Design review of a nanobody against a Dopa 4,5-dioxygenase family protein

The starting design was a nanobody that sat mainly on a helical patch of its target, a Dopa 4,5-dioxygenase family protein from Alphaproteobacteria. All structures and outcomes described here were computed by structure prediction, and none was measured.

Target sequence: MACFSDYHAHVYFDPSETEEAGALCMRMRDELGVAMGRVHARPVGPHPRGSCQMTIPADRIGAAIAWMMENRGHFTIFCHGNSGNDLDDHTRHVMWLGDSEALNLAQFGSNQSKM

Starting nanobody: QVQLVESGGGLVQAGGSLRLSCAASGITVRRMLMAWYRQDPGKQRALVARIAVLGFLNYDDSVKGRFTISRDNAKNTVHLQMNSLKPEDTAVYYCNARDSYTFEEYWGQGTQVTVSS

Predicted starting complex, target first:
């Protein structure tokens, strides 16, 4: 049973890959009609590398997963549901396309788990 | 050369309907992200409706349930069916196309929609 209203998919990349990763995200945006965030060439928030956030509505998550499987190439994508609890969303409600990577979770204090 | 030509605008009473059409040449609408934008005087263009390359639809909240975007690949056209029109729908409406691989963007010249009380 789906308990998430939307999902984030974060495409991870090294600095030299910034343009290629941006192009992948723009294709996803235009082919699936999903929102694209800023392209961050350096780590921000919990993310271990450069990243670009895609916001995927619940009614498109199936098509988006299929699209990412077919099109991501060598890029690692960290996908998670959005439940309102940031720590759970970055530890439990997760899916990795490619090898998982260590996230910086310090900003998600354990006593901030709210519903 | 790429050309988008809008038609179907005009004056209509509140509660009425209009169907905007966008005829494309020099591109294939099947392969494009296609959209309708509106522009109010002194403001930037704002998204009204969009149809993604794979057919997913996005609408501005103010038009959901009243407007429908559609794509006719055989005629290489995109349409905006505008029902239950309100005076606040009055604006210049523009057809927009974006190539999902090259990211080149194309605009029509716009068509005026005026909704009177």
């Amino acid at each position: 049973m789906a308990c998430f209203s939307d999902y984030h998919a974060h495409v991870y990349f090294d600095p030299s890959e910034t343009e290629e990763a941006g192009a992948l995200c723009m294709r996803m945006r235009d082919e699936l009609g999903v929102a694209m965030g800023r392209v961050h060439a350096r780590p921000v928030g919990p993310h271990p590398r450069g990243s670009c956030q895609m916001t995927i509505p619940a009614d498109r998550i199936g098509a988006a997963i299929a699209w990412m499987m077919e099109n991501r190439g060598h890029f690692t994508i960290f996908c998670h549901g959005n439940s309102g609890n940031d720590l759970d969303d970055h530890t439990r409600h997760v899916m990795w396309l490619g090898d998982s990577e260590a996230l910086n979770l310090a900003q998600f204090g354990s006593n901030q788990s709210k519903m | 050369q790429v050309q988008l030509v809008e038609s179907g605008g005009g004056l209509v009473q509140a509660g009425g309907s209009l169907r905007l059409s966008c005829a494309a040449s020099g591109i294939t609408v099947r392969r494009m992200l296609m959209a309708w934008y509106r522009q109010d005087p002194g403001k930037q263009r704002a998204l009204v409706a969009r149809i993604a390359v794979l057919g997913f639809l996005n609408y501005d909240d103010s038009v959901k349930g009243r407007f429908t975007i559609s794509r006719d690949n055989a005629k290489n056209t995109v349409h905006l069916q505008m029902n239950s029109l309100k005076p606040e729908d009055t604006a210049v409406y523009y057809c927009n196309a974006r190539d999902s691989y090259t990211f080149e963007e194309y605009w029509g010249q716009g068509t005026q929609v005026t909704v009177s009380s």

Residues are numbered sequentially along each chain, without an antibody numbering scheme. The nanobody's CDR2 ran along target Asp30, Glu31 and Leu32 and reached across to Arg60 and Ala63. Its CDR3 covered target Ala23, Met26, Arg27, Arg29 and Asp30, while CDR1 touched Asp30. Each candidate was compared with the parent sequence, the best design up to that point. Mutations always refer to the binder.

Candidate 1. F56E replaced a CDR2 phenylalanine that packed against target Leu32, Arg60 and Ala63. Predicted binding was greatly diminished, and the mutant had no reliable pose. Glutamate might have paired with Arg60, but it probably could not replace a ring lying on the nonpolar surface of Leu32 and Ala63.

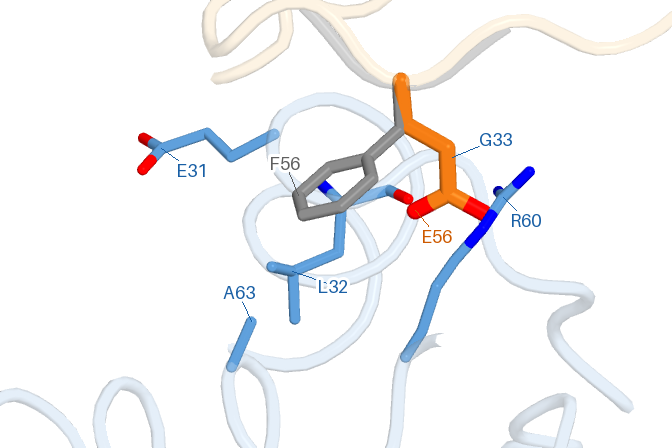
F56E laid onto the parent's pose near target Leu32, Arg60 and Ala63, with the old side chain gray, the new one orange and target residues blue. In every panel, a dashed line is a polar contact in that particular model; some don't hold up in repeat predictions, and the text doesn't count them.

Candidate 2. L54A/F56H/L57I changed CDR2 in three places. Binder Leu54 had packed against target Glu31 and shared a backbone hydrogen bond with it, Phe56 had covered the Leu32 patch, and the Leu57 backbone had bonded to target Arg60. The target was predicted to be bound far worse, with no dependable placement. Lost hydrophobic contact was a plausible cause, though no single mutation could be blamed.

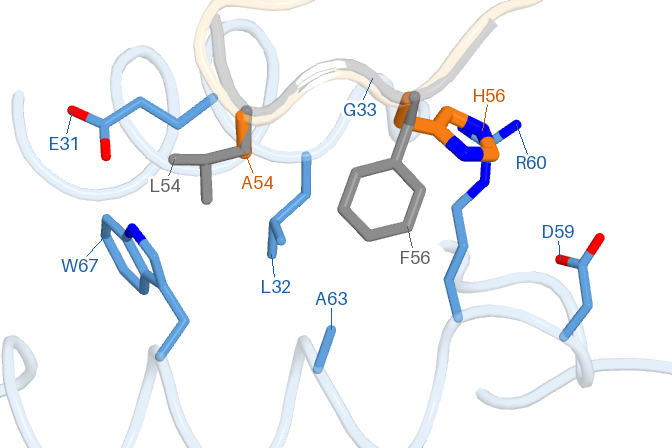
F56H and L54A laid onto the parent's pose beside target Glu31, Leu32, Arg60 and Ala63.

Candidate 3. L33F/F103L altered the CDR1 leucine resting on target Asp30 and the CDR3 phenylalanine resting on target Ala23 and Met26. Predicted affinity fell steeply, and the model could not settle on a complex. The larger residue at 33 may have crowded the interface, the smaller one at 103 may have covered the helix less well, or both.

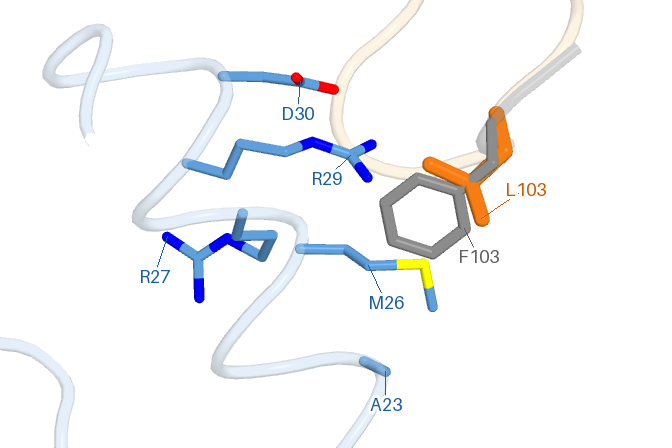
F103L near target Ala23, Met26 and Arg27.

Candidate 4. L57P/Y101K replaced binder Leu57, whose backbone bonded to target Arg60, and Tyr101, which packed against and hydrogen-bonded to target Arg27. This binder was expected to attach more firmly and became the parent sequence. Pro57 kept the backbone bond, while Lys101 gave up the tyrosine's contacts and put a positive charge near Arg27. That exchange looked unfavorable, so proline may have helped by stiffening CDR2, but the mutations were not tested separately here.

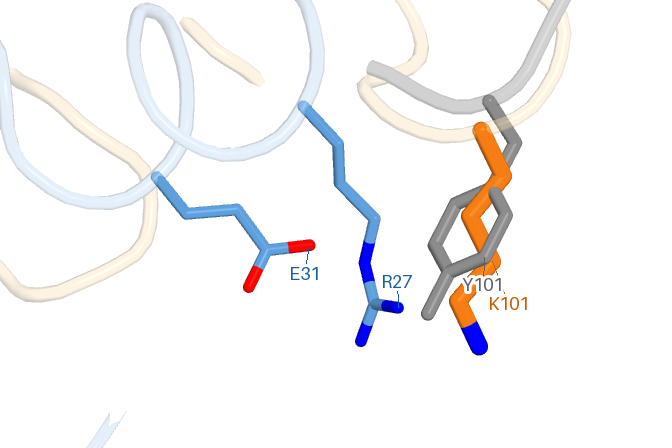
Y101K beside target Arg27 and Glu31.

Candidate 5. L54H changed a CDR2 leucine that now packed against target Leu32 as well as Glu31, and still shared a backbone bond with Glu31. The predicted effect was much weaker binding, and no trustworthy pose emerged. A polar, rigid imidazole presumably fitted this spot less well than an aliphatic side chain.

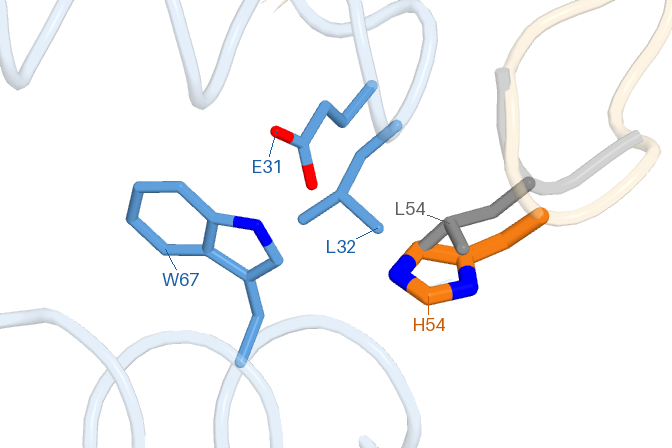
L54H near target Glu31, Leu32 and Trp67.

Candidate 6. N58S/S100D/F103L touched two loops. In the parent, binder Asn58 hydrogen-bonded to target Arg60 and the Gly33 backbone, Ser100 packed against and hydrogen-bonded to target Glu31, and Phe103 lay on target Met26. Modelled binding was sharply diminished, leaving the pose uncertain. Aspartate could have repelled Glu31, serine might have been too short for the asparagine's bonds, and leucine offered less surface than phenylalanine.

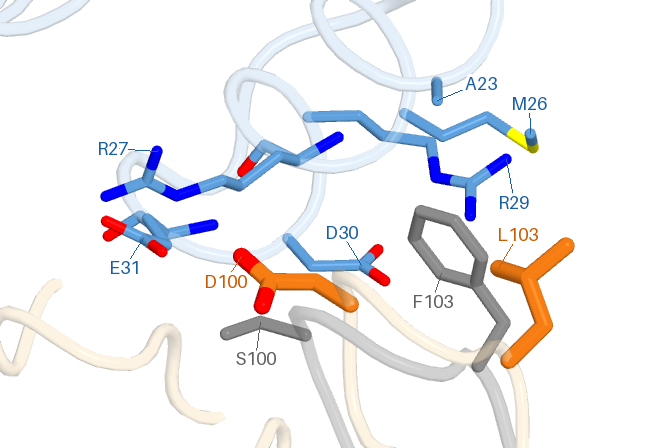
S100D and F103L laid onto the parent's pose near target Met26, Arg27 and Glu31.

Candidate 7. R98N removed a CDR3 arginine that formed a salt bridge with target Asp30 while lying close to the like charge of target Arg29. The target was predicted to be bound worse than by the parent sequence. Asn98 made no lasting contact, suggesting that the salt bridge was worth more than any repulsion it brought.

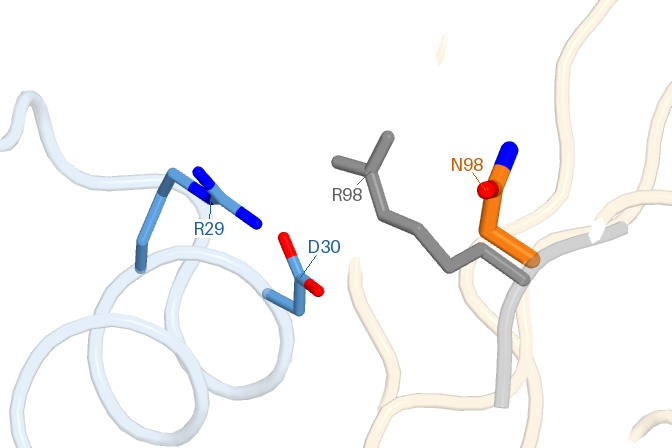
R98N near target Arg29 and Asp30.

Candidate 8. V53P replaced a CDR2 valine that packed against target Glu31 and made a main-chain hydrogen bond with target Asp30. Computed affinity fell a long way, and the binder could not be placed with confidence. Proline lacks an amide hydrogen and restricts the backbone, either of which could have disrupted the pairing with Asp30.

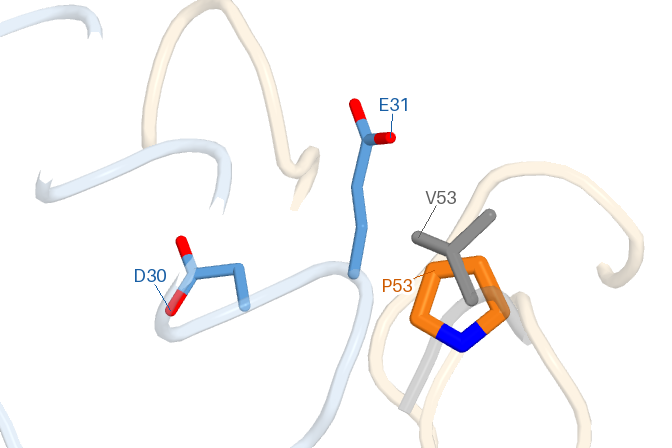
V53P beside target Asp30 and Glu31.

Candidate 9. A52V/F103P changed the CDR2 alanine against target Leu32 and the CDR3 phenylalanine against target Met26. The binder was expected to attach far less firmly and had no convincing pose. Valine may have been too bulky for its place, while proline removed the ring and could have distorted CDR3.

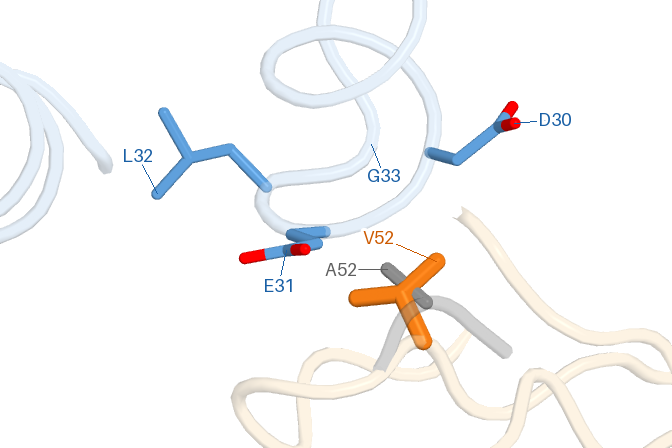
A52V near target Asp30, Glu31, Leu32 and Gly33.

Candidate 10. V53R returned to the binder valine that bonded to the target Asp30 backbone and packed against Glu31. The computed effect was weaker binding. Arg53 kept both interactions and added a salt bridge with Glu31, so the contacts did not explain the decline. One possibility was that ordering and desolvating the long side chain cost more than the ion pair returned.

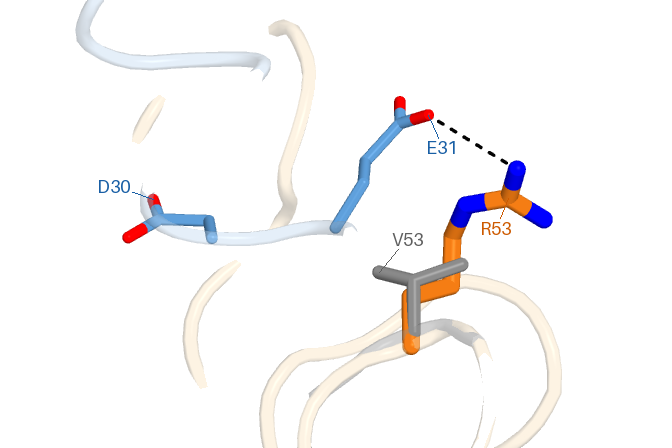
V53R beside target Asp30 and Glu31.

Candidate 11. R30E/R31K/E104Y altered the binder's Arg30 and Arg31 in CDR1 and Glu104 in CDR3, none of which was in steady contact with the target. Predicted binding was enhanced, and all three mutations passed into the parent sequence. The new residues made no steady contact either. Any benefit was presumably indirect, perhaps through loop shape or charge distribution, and could not be assigned to one mutation.

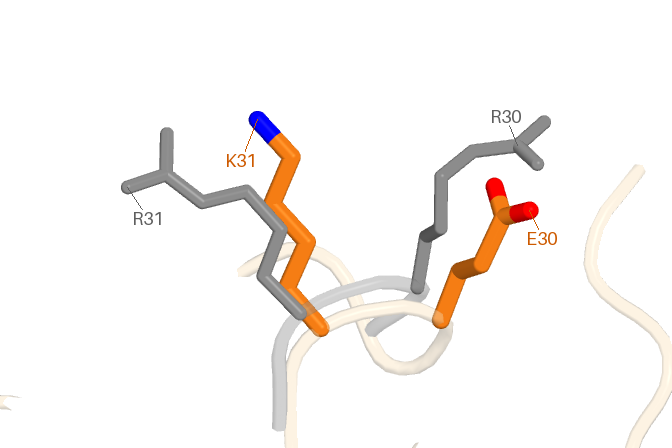
R30E and R31K, with no target residue close enough to be drawn.

Candidate 12. K101Y restored the original CDR3 tyrosine in place of a lysine that now only grazed target Arg27 and Glu31. The target was predicted to be bound about as well as before, and the parent kept Lys101. Tyrosine regained its packing and hydrogen bond with Arg27, but these apparently added little. This hinted that Pro57 had driven the gain in candidate 4, although the surrounding sequence had since changed.

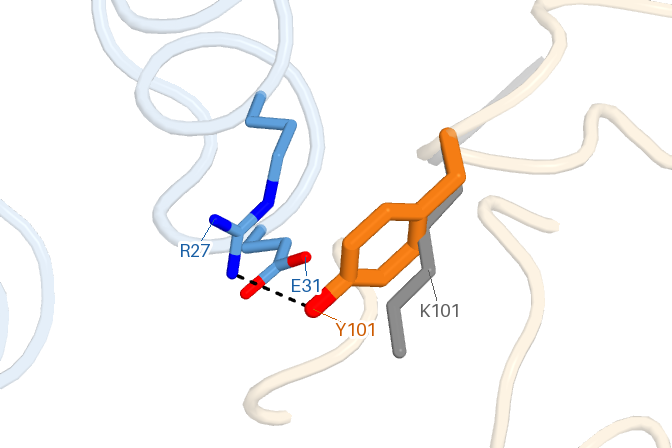
K101Y beside target Arg27 and Glu31.

Candidate 13. R50N/F103V replaced the binder's Arg50 in CDR2, which had no persistent target contact, and Phe103, which packed against target Met26. Predicted affinity fell. Neither new residue held on to the target. Valine was probably too short to reach Met26, though an indirect effect of losing Arg50 remained possible.

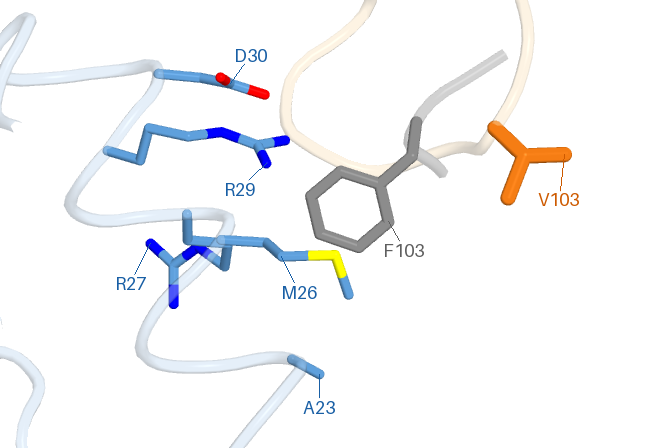
F103V near target Ala23, Met26 and Arg27.

Candidate 14. L54V/F56W/P57I changed the binder's Leu54 on target Glu31 and Leu32, Phe56 on Leu32, Arg60 and Ala63, and Pro57 with its backbone bond to Arg60. The binder was expected to attach much less firmly, and its position was unresolved. All three replacements were hydrophobic, suggesting that side-chain shape or loop conformation also mattered here.

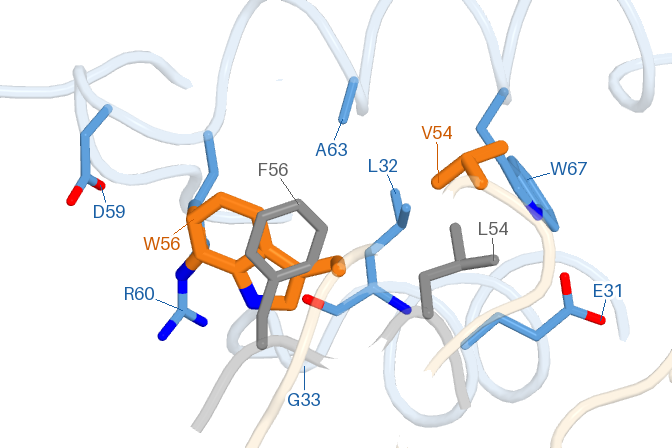
F56W and L54V laid onto the parent's pose near target Leu32, Arg60, Ala63 and Trp67.

Candidate 15. K101N/F103V altered the CDR3 lysine that brushed target Arg27 and Glu31, and the phenylalanine on target Met26. The predicted effect was far weaker binding, with no credible pose. Losing the ring was again a suspect, but the drop exceeded that of candidate 13, so the accompanying mutation probably mattered too.

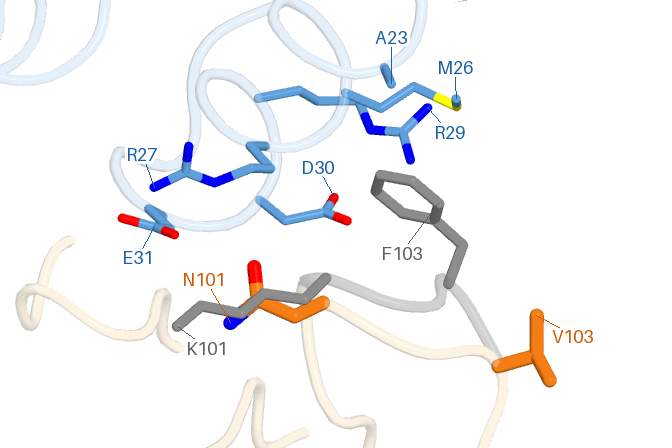
F103V and K101N near target Met26, Arg27 and Glu31.

Candidate 16. L33A shortened the CDR1 leucine that packed against target Asp30. Modelled binding was enhanced, and the mutation was kept. Ala33 still touched Asp30, and binder Ala52 gained contact with target Glu31. The smaller side chain may have let CDR2 settle closer, which would also fit the possible crowding by phenylalanine in candidate 3.

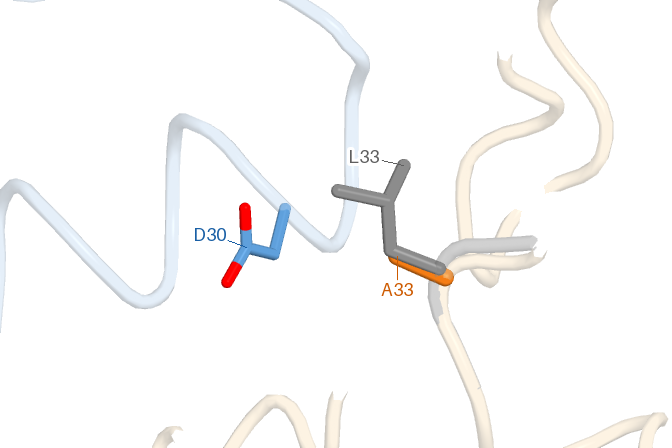
L33A beside target Asp30.

The best design was candidate 16, carrying R30E/R31K/L33A/L57P/Y101K/E104Y. It was predicted to bind far better than the starting nanobody, through a confidently modelled interface.

Final nanobody: QVQLVESGGGLVQAGGSLRLSCAASGITVEKMAMAWYRQDPGKQRALVARIAVLGFPNYDDSVKGRFTISRDNAKNTVHLQMNSLKPEDTAVYYCNARDSKTFYEYWGQGTQVTVSS

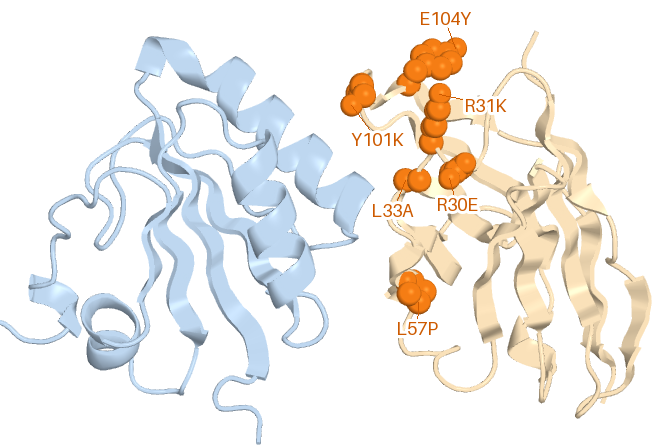
The whole final complex, with the target pale blue, the binder pale orange and the side chains that differ from the start as orange spheres.

The predictions favored a binder built around target Asp30, Glu31 and Leu32. CDR2 carried much of the interface, with Val53 and Leu54 pairing with the target backbone and Phe56 covering Leu32, Arg60 and Ala63. Pro57 and Asn58 held Arg60, and Asn58 also bonded to Gly33. Target Asp30 was best served by an arginine at binder position 98 and a small side chain at 33, while Glu31 was met by Ala52 and the hydroxyl of Ser100. Phe103 lay across target Ala23, Met26 and Arg27, and every candidate that replaced it fared worse, though always with other mutations present. Position 101 accepted lysine or tyrosine.

The clearest things to avoid, according to the predictions, were proline or arginine at binder position 53, histidine at 54, glutamate at 56 and loss of the Arg98 salt bridge. Extra bulk at 33 or 52 and an acid at 100 were also suspect, but only on the evidence of combined mutations.